How does a binder cover a surface that is partly oily and partly charged? On coenzyme PQQ synthesis protein D (PqqD) from Spirochaetota, this site spans strands and helices where leucines and tyrosines lie among acidic residues. Burying nonpolar groups is generally favorable, but pulling polar ones out of water has a cost.

The target sequence: MIKLHSGLGLSEIDGETVILDSRSGRYYALNGTGSRMLALVLEKGSVAAMLEAMSAEYDVPEDVLAKDWDTLRKELSSRNLLESGA

The starting nanobody: QVQLVESGGGLVQAGGSLRLSCAASGSSFPFYLMGWYRQAPGKQREVVATSDIGRGTRYADSVKGRFTISRDNDKNTVDLQMNNLKPEDTADYYCRAAVKLNALISLLYWGQGTQVTVSS

In silico complex, binder last:
Amino acid sequence: MIKLHSGLGLSEIDGETVILDSRSGRYYALNGTGSRMLALVLEKGSVAAMLEAMSAEYDVPEDVLAKDWDTLRKELSSRNLLESGA
Amino acid sequence: QVQLVESGGGLVQAGGSLRLSCAASGSSFPFYLMGWYRQAPGKQREVVATSDIGRGTRYADSVKGRFTISRDNDKNTVDLQMNNLKPEDTADYYCRAAVKLNALISLLYWGQGTQVTVSS
């Protein structure tokens, strides 16, 4: 289950998701693709469901989107932006 | 340590002009994207203009033809020339720079802001 760390503030500016990590004071921006991936994985509660929905929406194979998701997830994790459980 | 410092804000009459300047320091990497954003009291921060490293520019519809963004990679600056100013342009103006982390996410830096007030 993917969950964002509770210390994050989210907003949208010009189609970008802007993330403020209040713990560090750092800001991040997700582009349109990254924003949609994050929104869907949180809404649907499943990476598989997100990939299916995005593949249909963008007419892109799921394996291509899965590589994009893995890239985004790793960066979010390395920055401690995902909840580690507990 | 990246720092962005804005200058050039002030009070101006409608129809007038201002030039905002933003200087970035502390970065050994070129910024993927630099731009100007603004926030009026009680409103959300909105994009005004952006300039990518490849000289691509983008403007909000409300400022097209009146504002010009320019970027100097040697001086690590981004300027906003604002002409034919209107009272609705009154806002705090913020410089933003972005460093690409990967194809989907960037790290952002913001300046402290400079106030522009356009009197009618």
């Amino acid at each position: 289950m993917i969950k964002l760390h509770s210390g994050l503030g989210l907003s949208e500016i010009d189609g970008e998701t802007v993330i403020l990590d209040s713990r560090s004071g750092r800001y991040y921006a997700l582009n349109g693709t990254g924003s949609r991936m994050l929104a869907l994985v949180l809404e649907k509660g499943s990476v598989a469901a997100m990939l299916e929905a995005m593949s249909a929406e963008y007419d892109v194979p799921e394996d291509v989107l899965a590589k994009d998701w893995d890239t985004l997830r790793k960066e979010l994790s390395s920055r401690n932006l995902l909840e580690s459980g507990a | 340590q990246v720092q962005l410092v804005e200058s050039g804000g002030g009070l101006v009459q409608a129809g007038g002009s201002l030039r905002l300047s933003c200087a970035a320091s502390g970065s050994s990497f070129p910024f993927y994207l630099m731009g100007w954003y603004r926030q009026a009291p009680g409103k959300q921060r909105e994009v005004v203009a952006t300039s990518d490293i490849g000289r691509g520019t983008r403007y909000a519809d409300s400022v097209k033809g009146r504002f010009t963004i320019s970027r100097d990679n040697d001086k690590n600056t981004v300027d906003l020339q604002m002409n034919n100013l209107k009272p609705e342009d009154t806002a705090d103006y913020y410089c933003r720079a972005a460093v690409k982390l990967n194809a989907l996410i960037s790290l952002l830096y913001w300046g402290q802001g400079t106030q522009v007030t356009v009197s009618s």

Numbering is sequential along each chain, not by an antibody scheme. All structures and effects on binding here are computed estimates, not measurements. Each variant is built on the running best, initially the starting nanobody, and compared with it.

## Variant 1: R96K

Can lysine stand in for arginine in the binder's CDR3 loop?

Result: Predicted affinity is lower. R96 forms a salt bridge with the target's E16, while K96 makes no lasting contact. The charge is unchanged, so arginine's reach and broad guanidinium group probably matter.

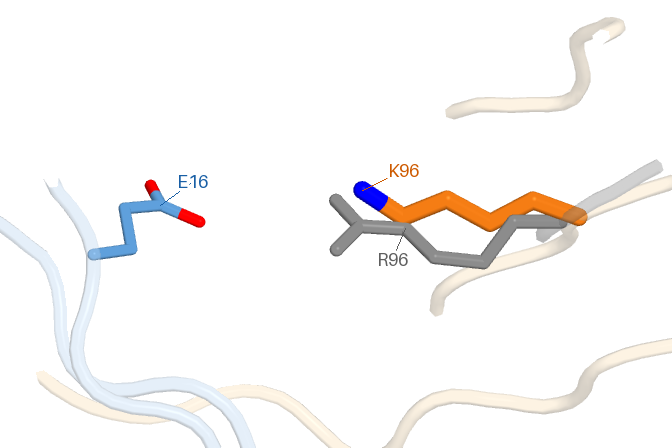
R96K beside the target's E16, with the old side chain gray, the new one orange and target residues blue. In every panel, a dashed line is a polar contact in that particular model; a bond that most other predictions lack is treated as absent in the text.

## Variant 2: F29I

What does a smaller hydrophobic residue do in CDR1?

Result: It is expected to hurt. Neither residue at 29 holds on to the target, though the binder's L104 loses its contact with the target's L72. The contacts leave the cause unclear.

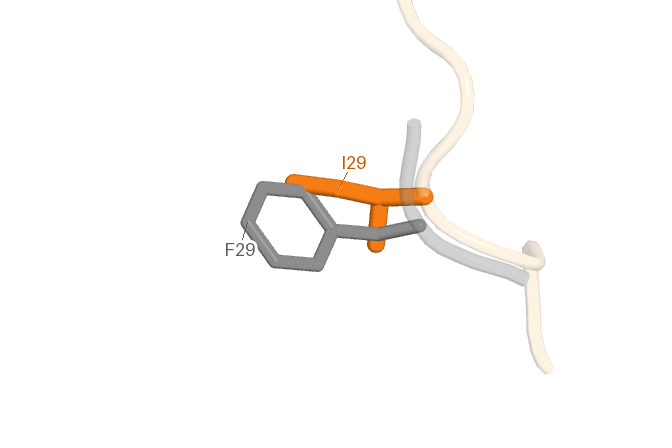
F29I, with no target residue near enough to draw.

## Variant 3: L101F

What happens with an aromatic ring at this CDR3 position?

Result: It is predicted to impair binding greatly. L101 rests against the target's Y28, E75 and R79, and phenylalanine lets go of E75. The binder's N102 also parts from the target's T71, and L104 from G34, suggesting that the ring displaces the loop.

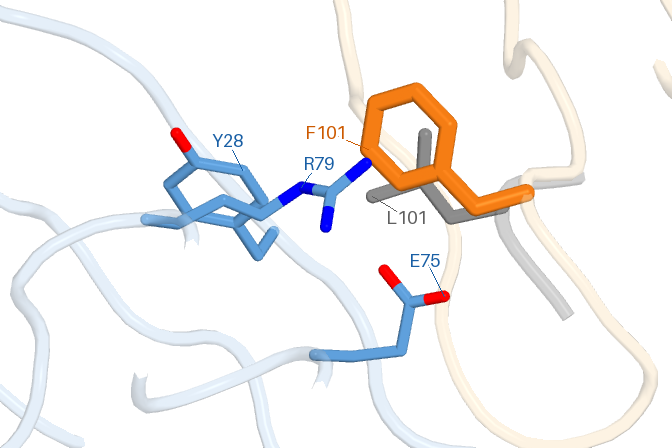
L101F with the target's Y28, E75 and R79.

## Variant 4: L104P

How does proline fare in the middle of CDR3?

Result: The variant is inferior by the score. L104 lies against the target's T33, G34, D68, T71 and L72. Proline keeps only G34 and L72, plus the backbone hydrogen bond with N31. Nearby, the binder's A103 loses its bond to N31, and N102 switches its bond from T71 to E75. The compact ring probably covers this helical surface less well.

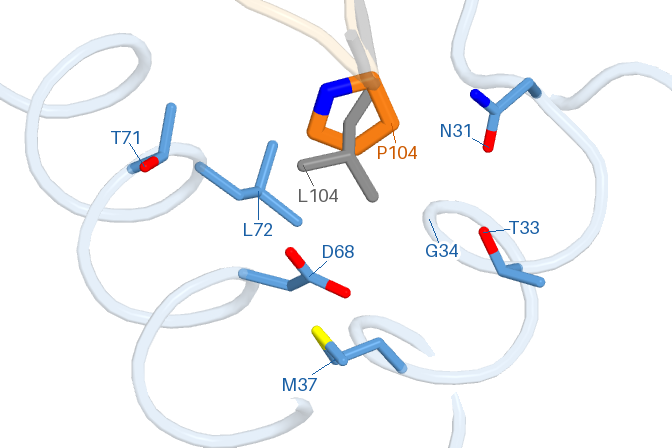
L104P among target residues including N31, T33, G34, D68 and L72.

## Variant 5: R55G/I105L

What comes of removing a CDR2 arginine while turning a CDR3 isoleucine into leucine?

Result: Predicted affinity is higher, and both substitutions enter the running best. Position 55 has no stable target contact either way, and L105 meets the same target residues as I105: Y28, L30, L72 and E75. The binder's N102 loses its hydrogen bond to the target's T71, and L104 its contact there. Leucine may fit more comfortably, but neither substitution can be credited alone.

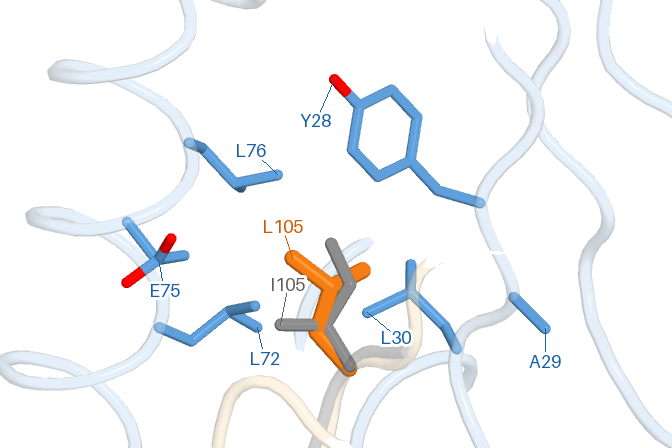
I105L among target residues including Y28, L30, L72 and E75.

## Variant 6: L104I/L108N

What if two CDR3 leucines become isoleucine and asparagine?

Result: The pair is expected to hurt badly. I104 trades the target's T33 and G34 for packing against N31. L108 covers V18, Y27, Y28 and A29 on the target's strands, whereas N108 touches only Y27. The backbone hydrogen bonds at both positions survive, pointing to poorer side-chain packing at either or both.

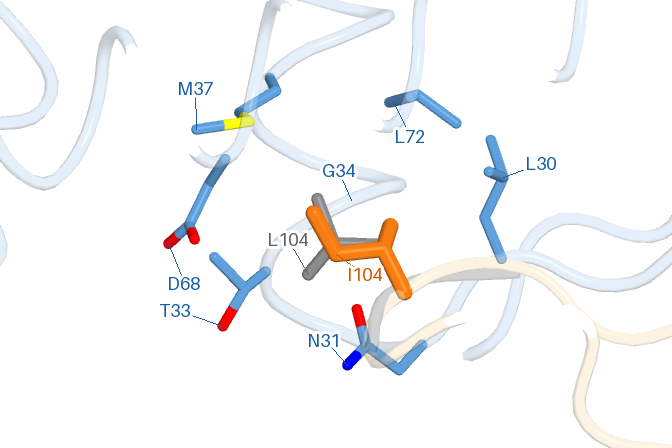
L104I among target residues including N31, T33, G34 and L72.

## Variant 7: A103P/L108Q

How does the loop take proline at 103 with glutamine at 108?

Result: Predicted affinity is far lower. P103 preserves the backbone bond to the target's N31, and the binder's L105 gains contact with L76. Q108 keeps the target's Y27 and A29 but loses V18 and Y28. A polar amide may suit that patch poorly, though proline could share the blame.

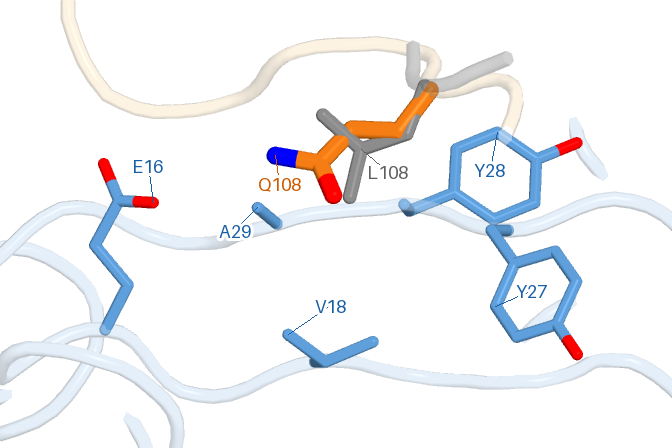
L108Q with the target's E16, V18, Y27, Y28 and A29.

## Variant 8: N102Y/L108Y

What do two tyrosines do in CDR3?

Result: This variant is far inferior by the score. Originally N102 touches the target's T71 and L108 lies on its strands. With tyrosines, no reliable binding arrangement emerges, so crowding by the rings is only a guess.

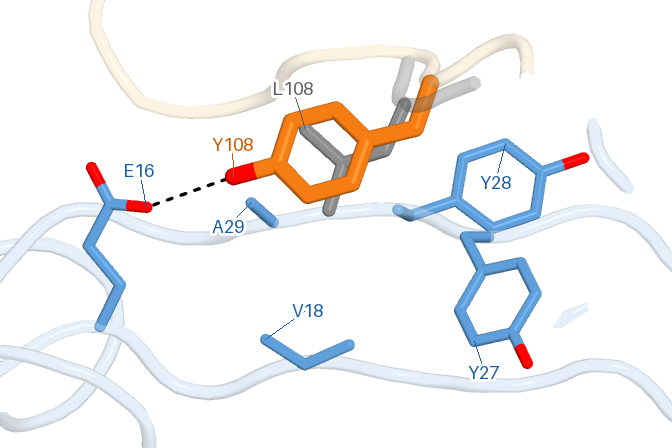
L108Y with the target's E16, V18, Y27, Y28 and A29.

## Variant 9: A103R/L104F

What follows from placing arginine and phenylalanine side by side?

Result: Predicted affinity is about the same, and the running best stays. R103 adds a salt bridge with the target's D68, while F104 gains M37 and T71 and gives up T33. The binder's L105 exchanges the target's L72 for L76. Gains and losses may cancel, but this region can evidently accommodate larger residues.

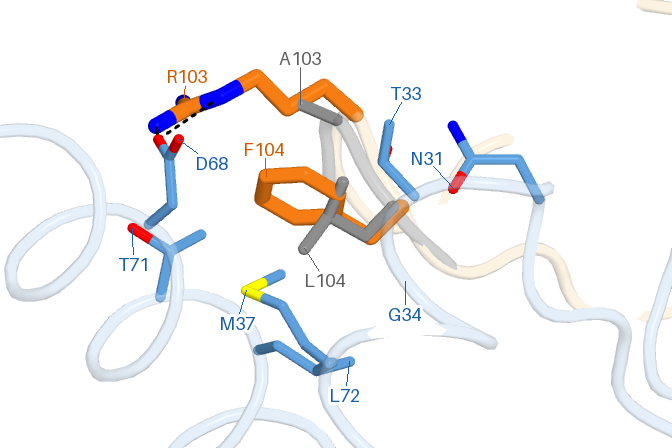
A103R/L104F among target residues including M37, D68, T71 and L72.

## Variant 10: N102R/L108P

How does arginine at 102 combine with proline at 108?

Result: The combination is predicted to impair binding severely, and its placement on the target is uncertain. L108 shares backbone hydrogen bonding with the target's Y27. Proline lacks an amide hydrogen and could disrupt that pairing, although the effect of arginine, replacing N102 beside the target's T71, cannot be separated out.

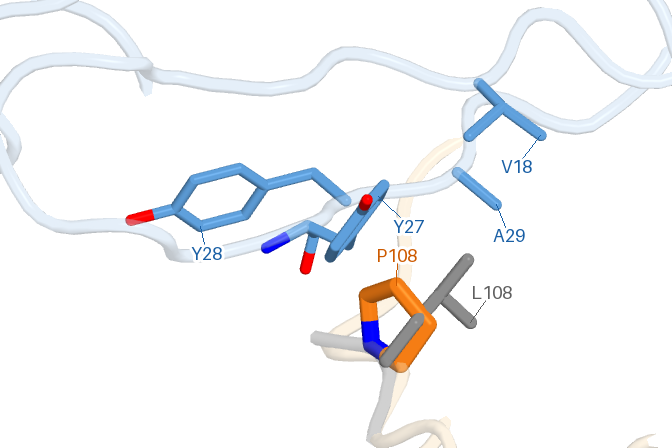
L108P overlaid on the earlier design's pose, with the target's V18, Y27, Y28 and A29.

## Variant 11: L105N

Can a polar residue of similar size replace the binder's L105?

Result: Predicted affinity is much lower. L105 nestles among the target's Y28, L30, L72 and E75, while the asparagine variant has no trustworthy modelled position. This largely nonpolar pocket probably offers an amide little in return for the water it sheds.

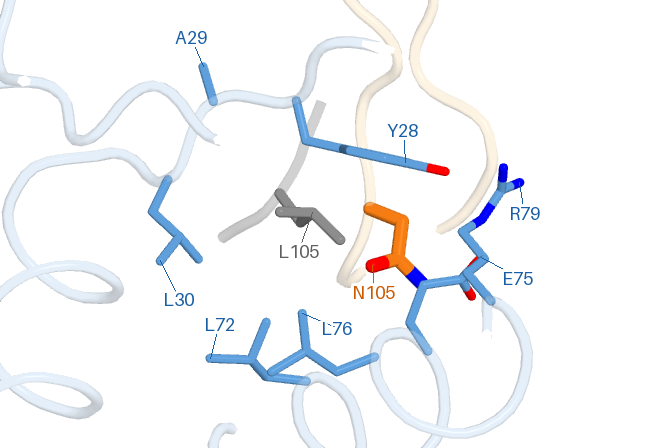
L105N overlaid on the earlier design's pose, with target residues including Y28, L30, L72 and E75.

## Variant 12: R96N

What about a short, neutral residue at 96?

Result: It is expected to hurt a great deal. The salt bridge with the target's E16 disappears and nothing replaces it. Asparagine lacks both arginine's length and its charge, which may explain why it costs more than lysine did.

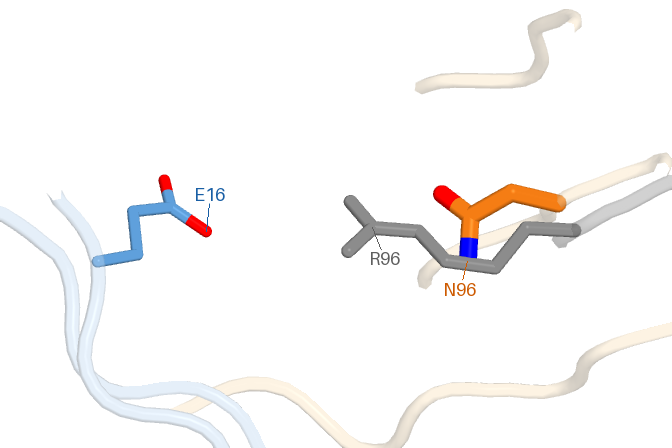
R96N beside the target's E16.

## Variant 13: L104K/L108M

How do longer, flexible side chains perform in place of these leucines?

Result: They are predicted to impair binding. K104 forms a salt bridge with the target's D68, hydrogen bonds to T33 and reaches M37. Meanwhile M108 loses the target's A29, and the binder's L105 swaps L72 for L76. The new polar bonds may not repay the cost of partly burying lysine, or the altered packing may be responsible.

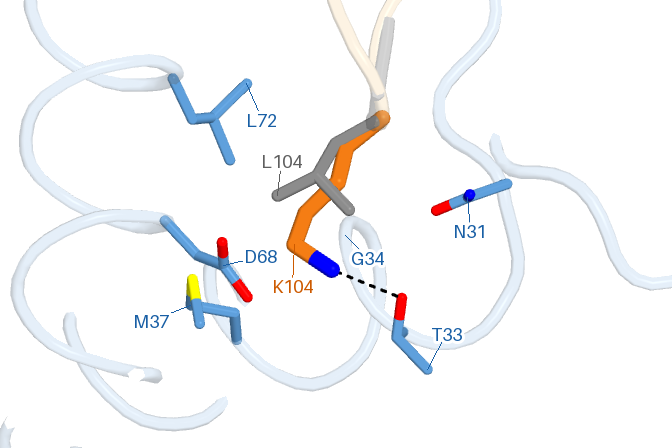
L104K among target residues including T33, M37, D68 and L72.

## Variant 14: S106M

What does methionine do in place of a CDR3 serine?

Result: The substitution is expected to help, and it joins R55G/I105L in the running best. Both residues bond to the target's A29 backbone to backbone, and the binder's L108 loses contact with V18. The contacts don't account for the gain, though methionine might favor the loop's bound shape.

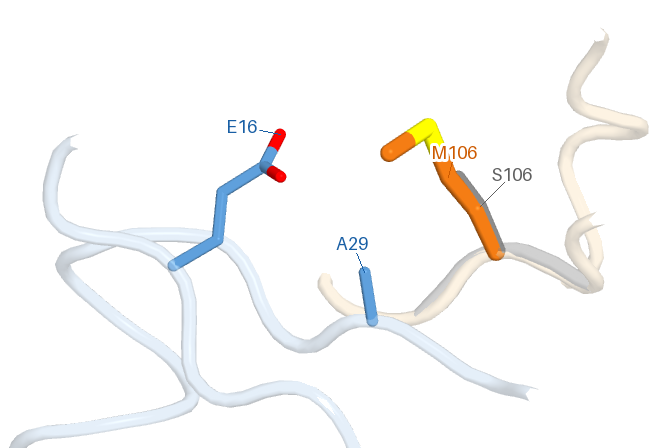
S106M with the target's E16 and A29.

## Variant 15: L105N

Does asparagine at 105 behave differently with M106 next door?

Result: Again, predicted affinity is far lower. Leucine here contacts the target's L30, L72 and E75, and without it the complex cannot be modelled with confidence. The pocket's apparent preference for a nonpolar occupant holds in both backgrounds.

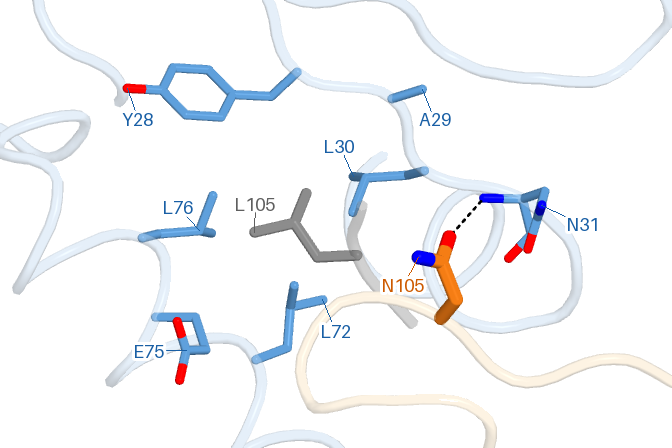
L105N among target residues including L30, L72, E75 and L76.

## Variant 16: N102T/L104I

What is the effect of two residues that branch next to the backbone?

Result: The variant is inferior by the score. T102 keeps the target's T71 and adds E75. I104 picks up packing against N31 but leaves T33 and D68, so a poorer fit against the helices may outweigh anything threonine brings.

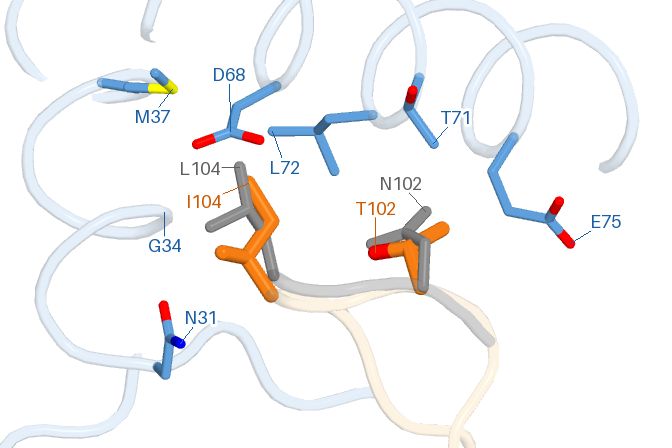
N102T/L104I among target residues including N31, D68, T71 and E75.

## Variant 17: L108D

How does a negative charge fare at 108?

Result: It is predicted to impair binding sharply. D108 retains its backbone bond and packing with the target's Y27 but loses Y28 and A29. New contacts from the binder's R45 and W110 to the target's I13 do not compensate. As with asparagine and glutamine, a polar side chain seems poor cover for this patch.

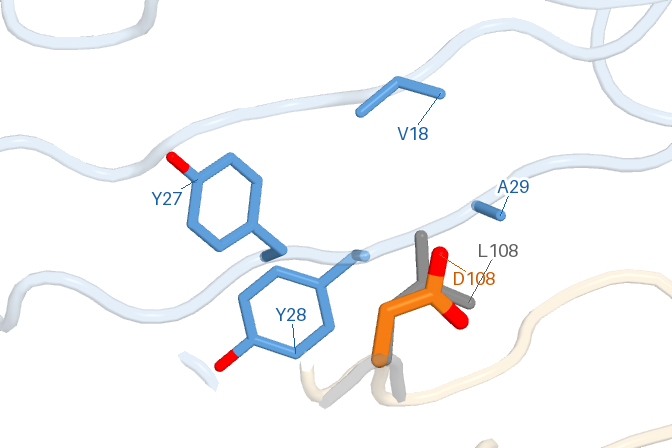
L108D with the target's V18, Y27, Y28 and A29.

## Variant 18: L104I

What does isoleucine at 104 do alone?

Result: Predicted affinity is much lower. The backbone bond with the target's N31 remains, as does packing on D68 and L72, but T33 and G34 are lost. Since the two residues are isomers, shape is the likely cause. The milder loss with N102T/L104I hints that threonine softens the damage.

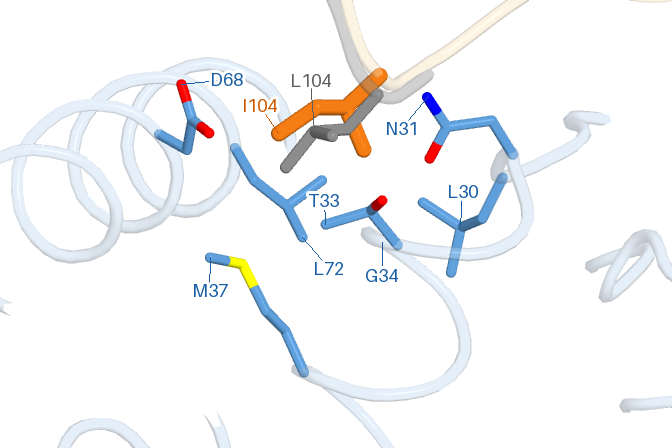
L104I among target residues including T33, G34, D68 and L72.

## Variant 19: L101E/A103T

What happens with glutamate at 101 and threonine at 103?

Result: The pair is expected to hurt considerably. E101 forms a salt bridge with the target's R79, but it abandons Y28 and sits near the like-charged E75. T103 loses the backbone bond to the target's N31. The binder's R58 also parts from the target's D14, and L105 from L72. Repulsion may contribute, though either substitution could unsettle the loop.

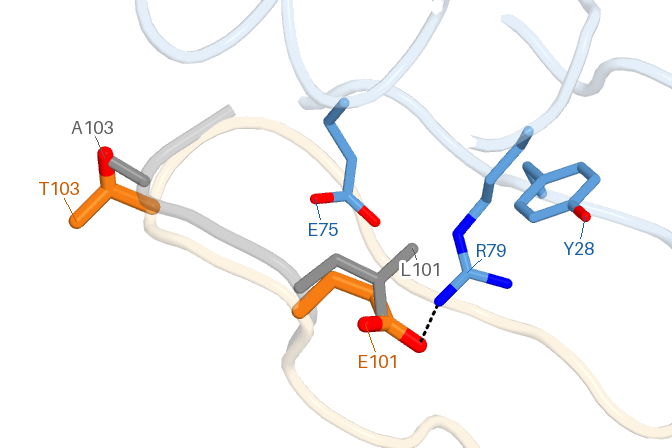
L101E/A103T with the target's Y28, E75 and R79.

## What this target wants

The overall best design carries R55G/I105L/S106M. Its predicted affinity is higher than the starting nanobody's, and its interface is modelled with confidence.

The final sequence: QVQLVESGGGLVQAGGSLRLSCAASGSSFPFYLMGWYRQAPGKQREVVATSDIGGGTRYADSVKGRFTISRDNDKNTVDLQMNNLKPEDTADYYCRAAVKLNALLMLLYWGQGTQVTVSS

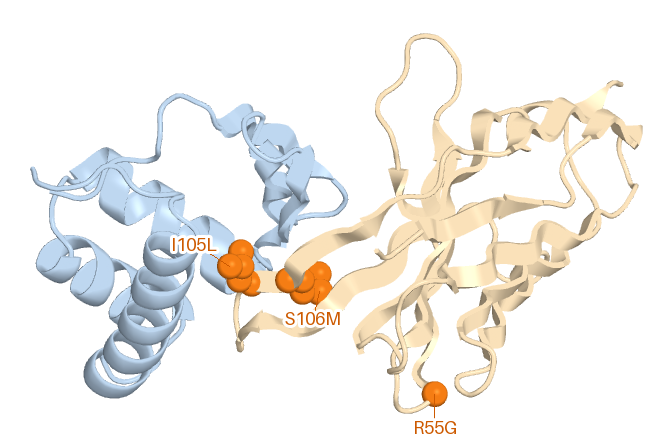
The final complex, with the target pale blue, the binder pale orange and side chains that differ from the start as orange spheres.

The predictions favor a hydrophobic CDR3 whose backbone hydrogen bonds to the target's Y27, A29 and N31. They prefer leucine at binder position 101 against the target's Y28, E75 and R79, at 104 against T33, G34, D68 and L72, and at 108 over Y27, Y28 and A29. Position 105 needs a nonpolar residue between the target's L30 and L72, with leucine favored in combination with G55. Methionine is preferred to serine at 106, for reasons that remain unclear.

Among charged contacts, the predictions favor arginine at 96 opposite the target's E16. The binder's R58 pairs with the target's D14, and framework residues Y37, V47 and W110 meet I13, D14 and Y27, though none of these binder positions is varied here.

The models argue against polar residues at 105 and 108, isoleucine or proline at 104, phenylalanine at 101, and isoleucine in place of the binder's F29. No variant that adds a salt bridge is predicted to bind better, so fitting the existing nonpolar surfaces appears to be the first priority.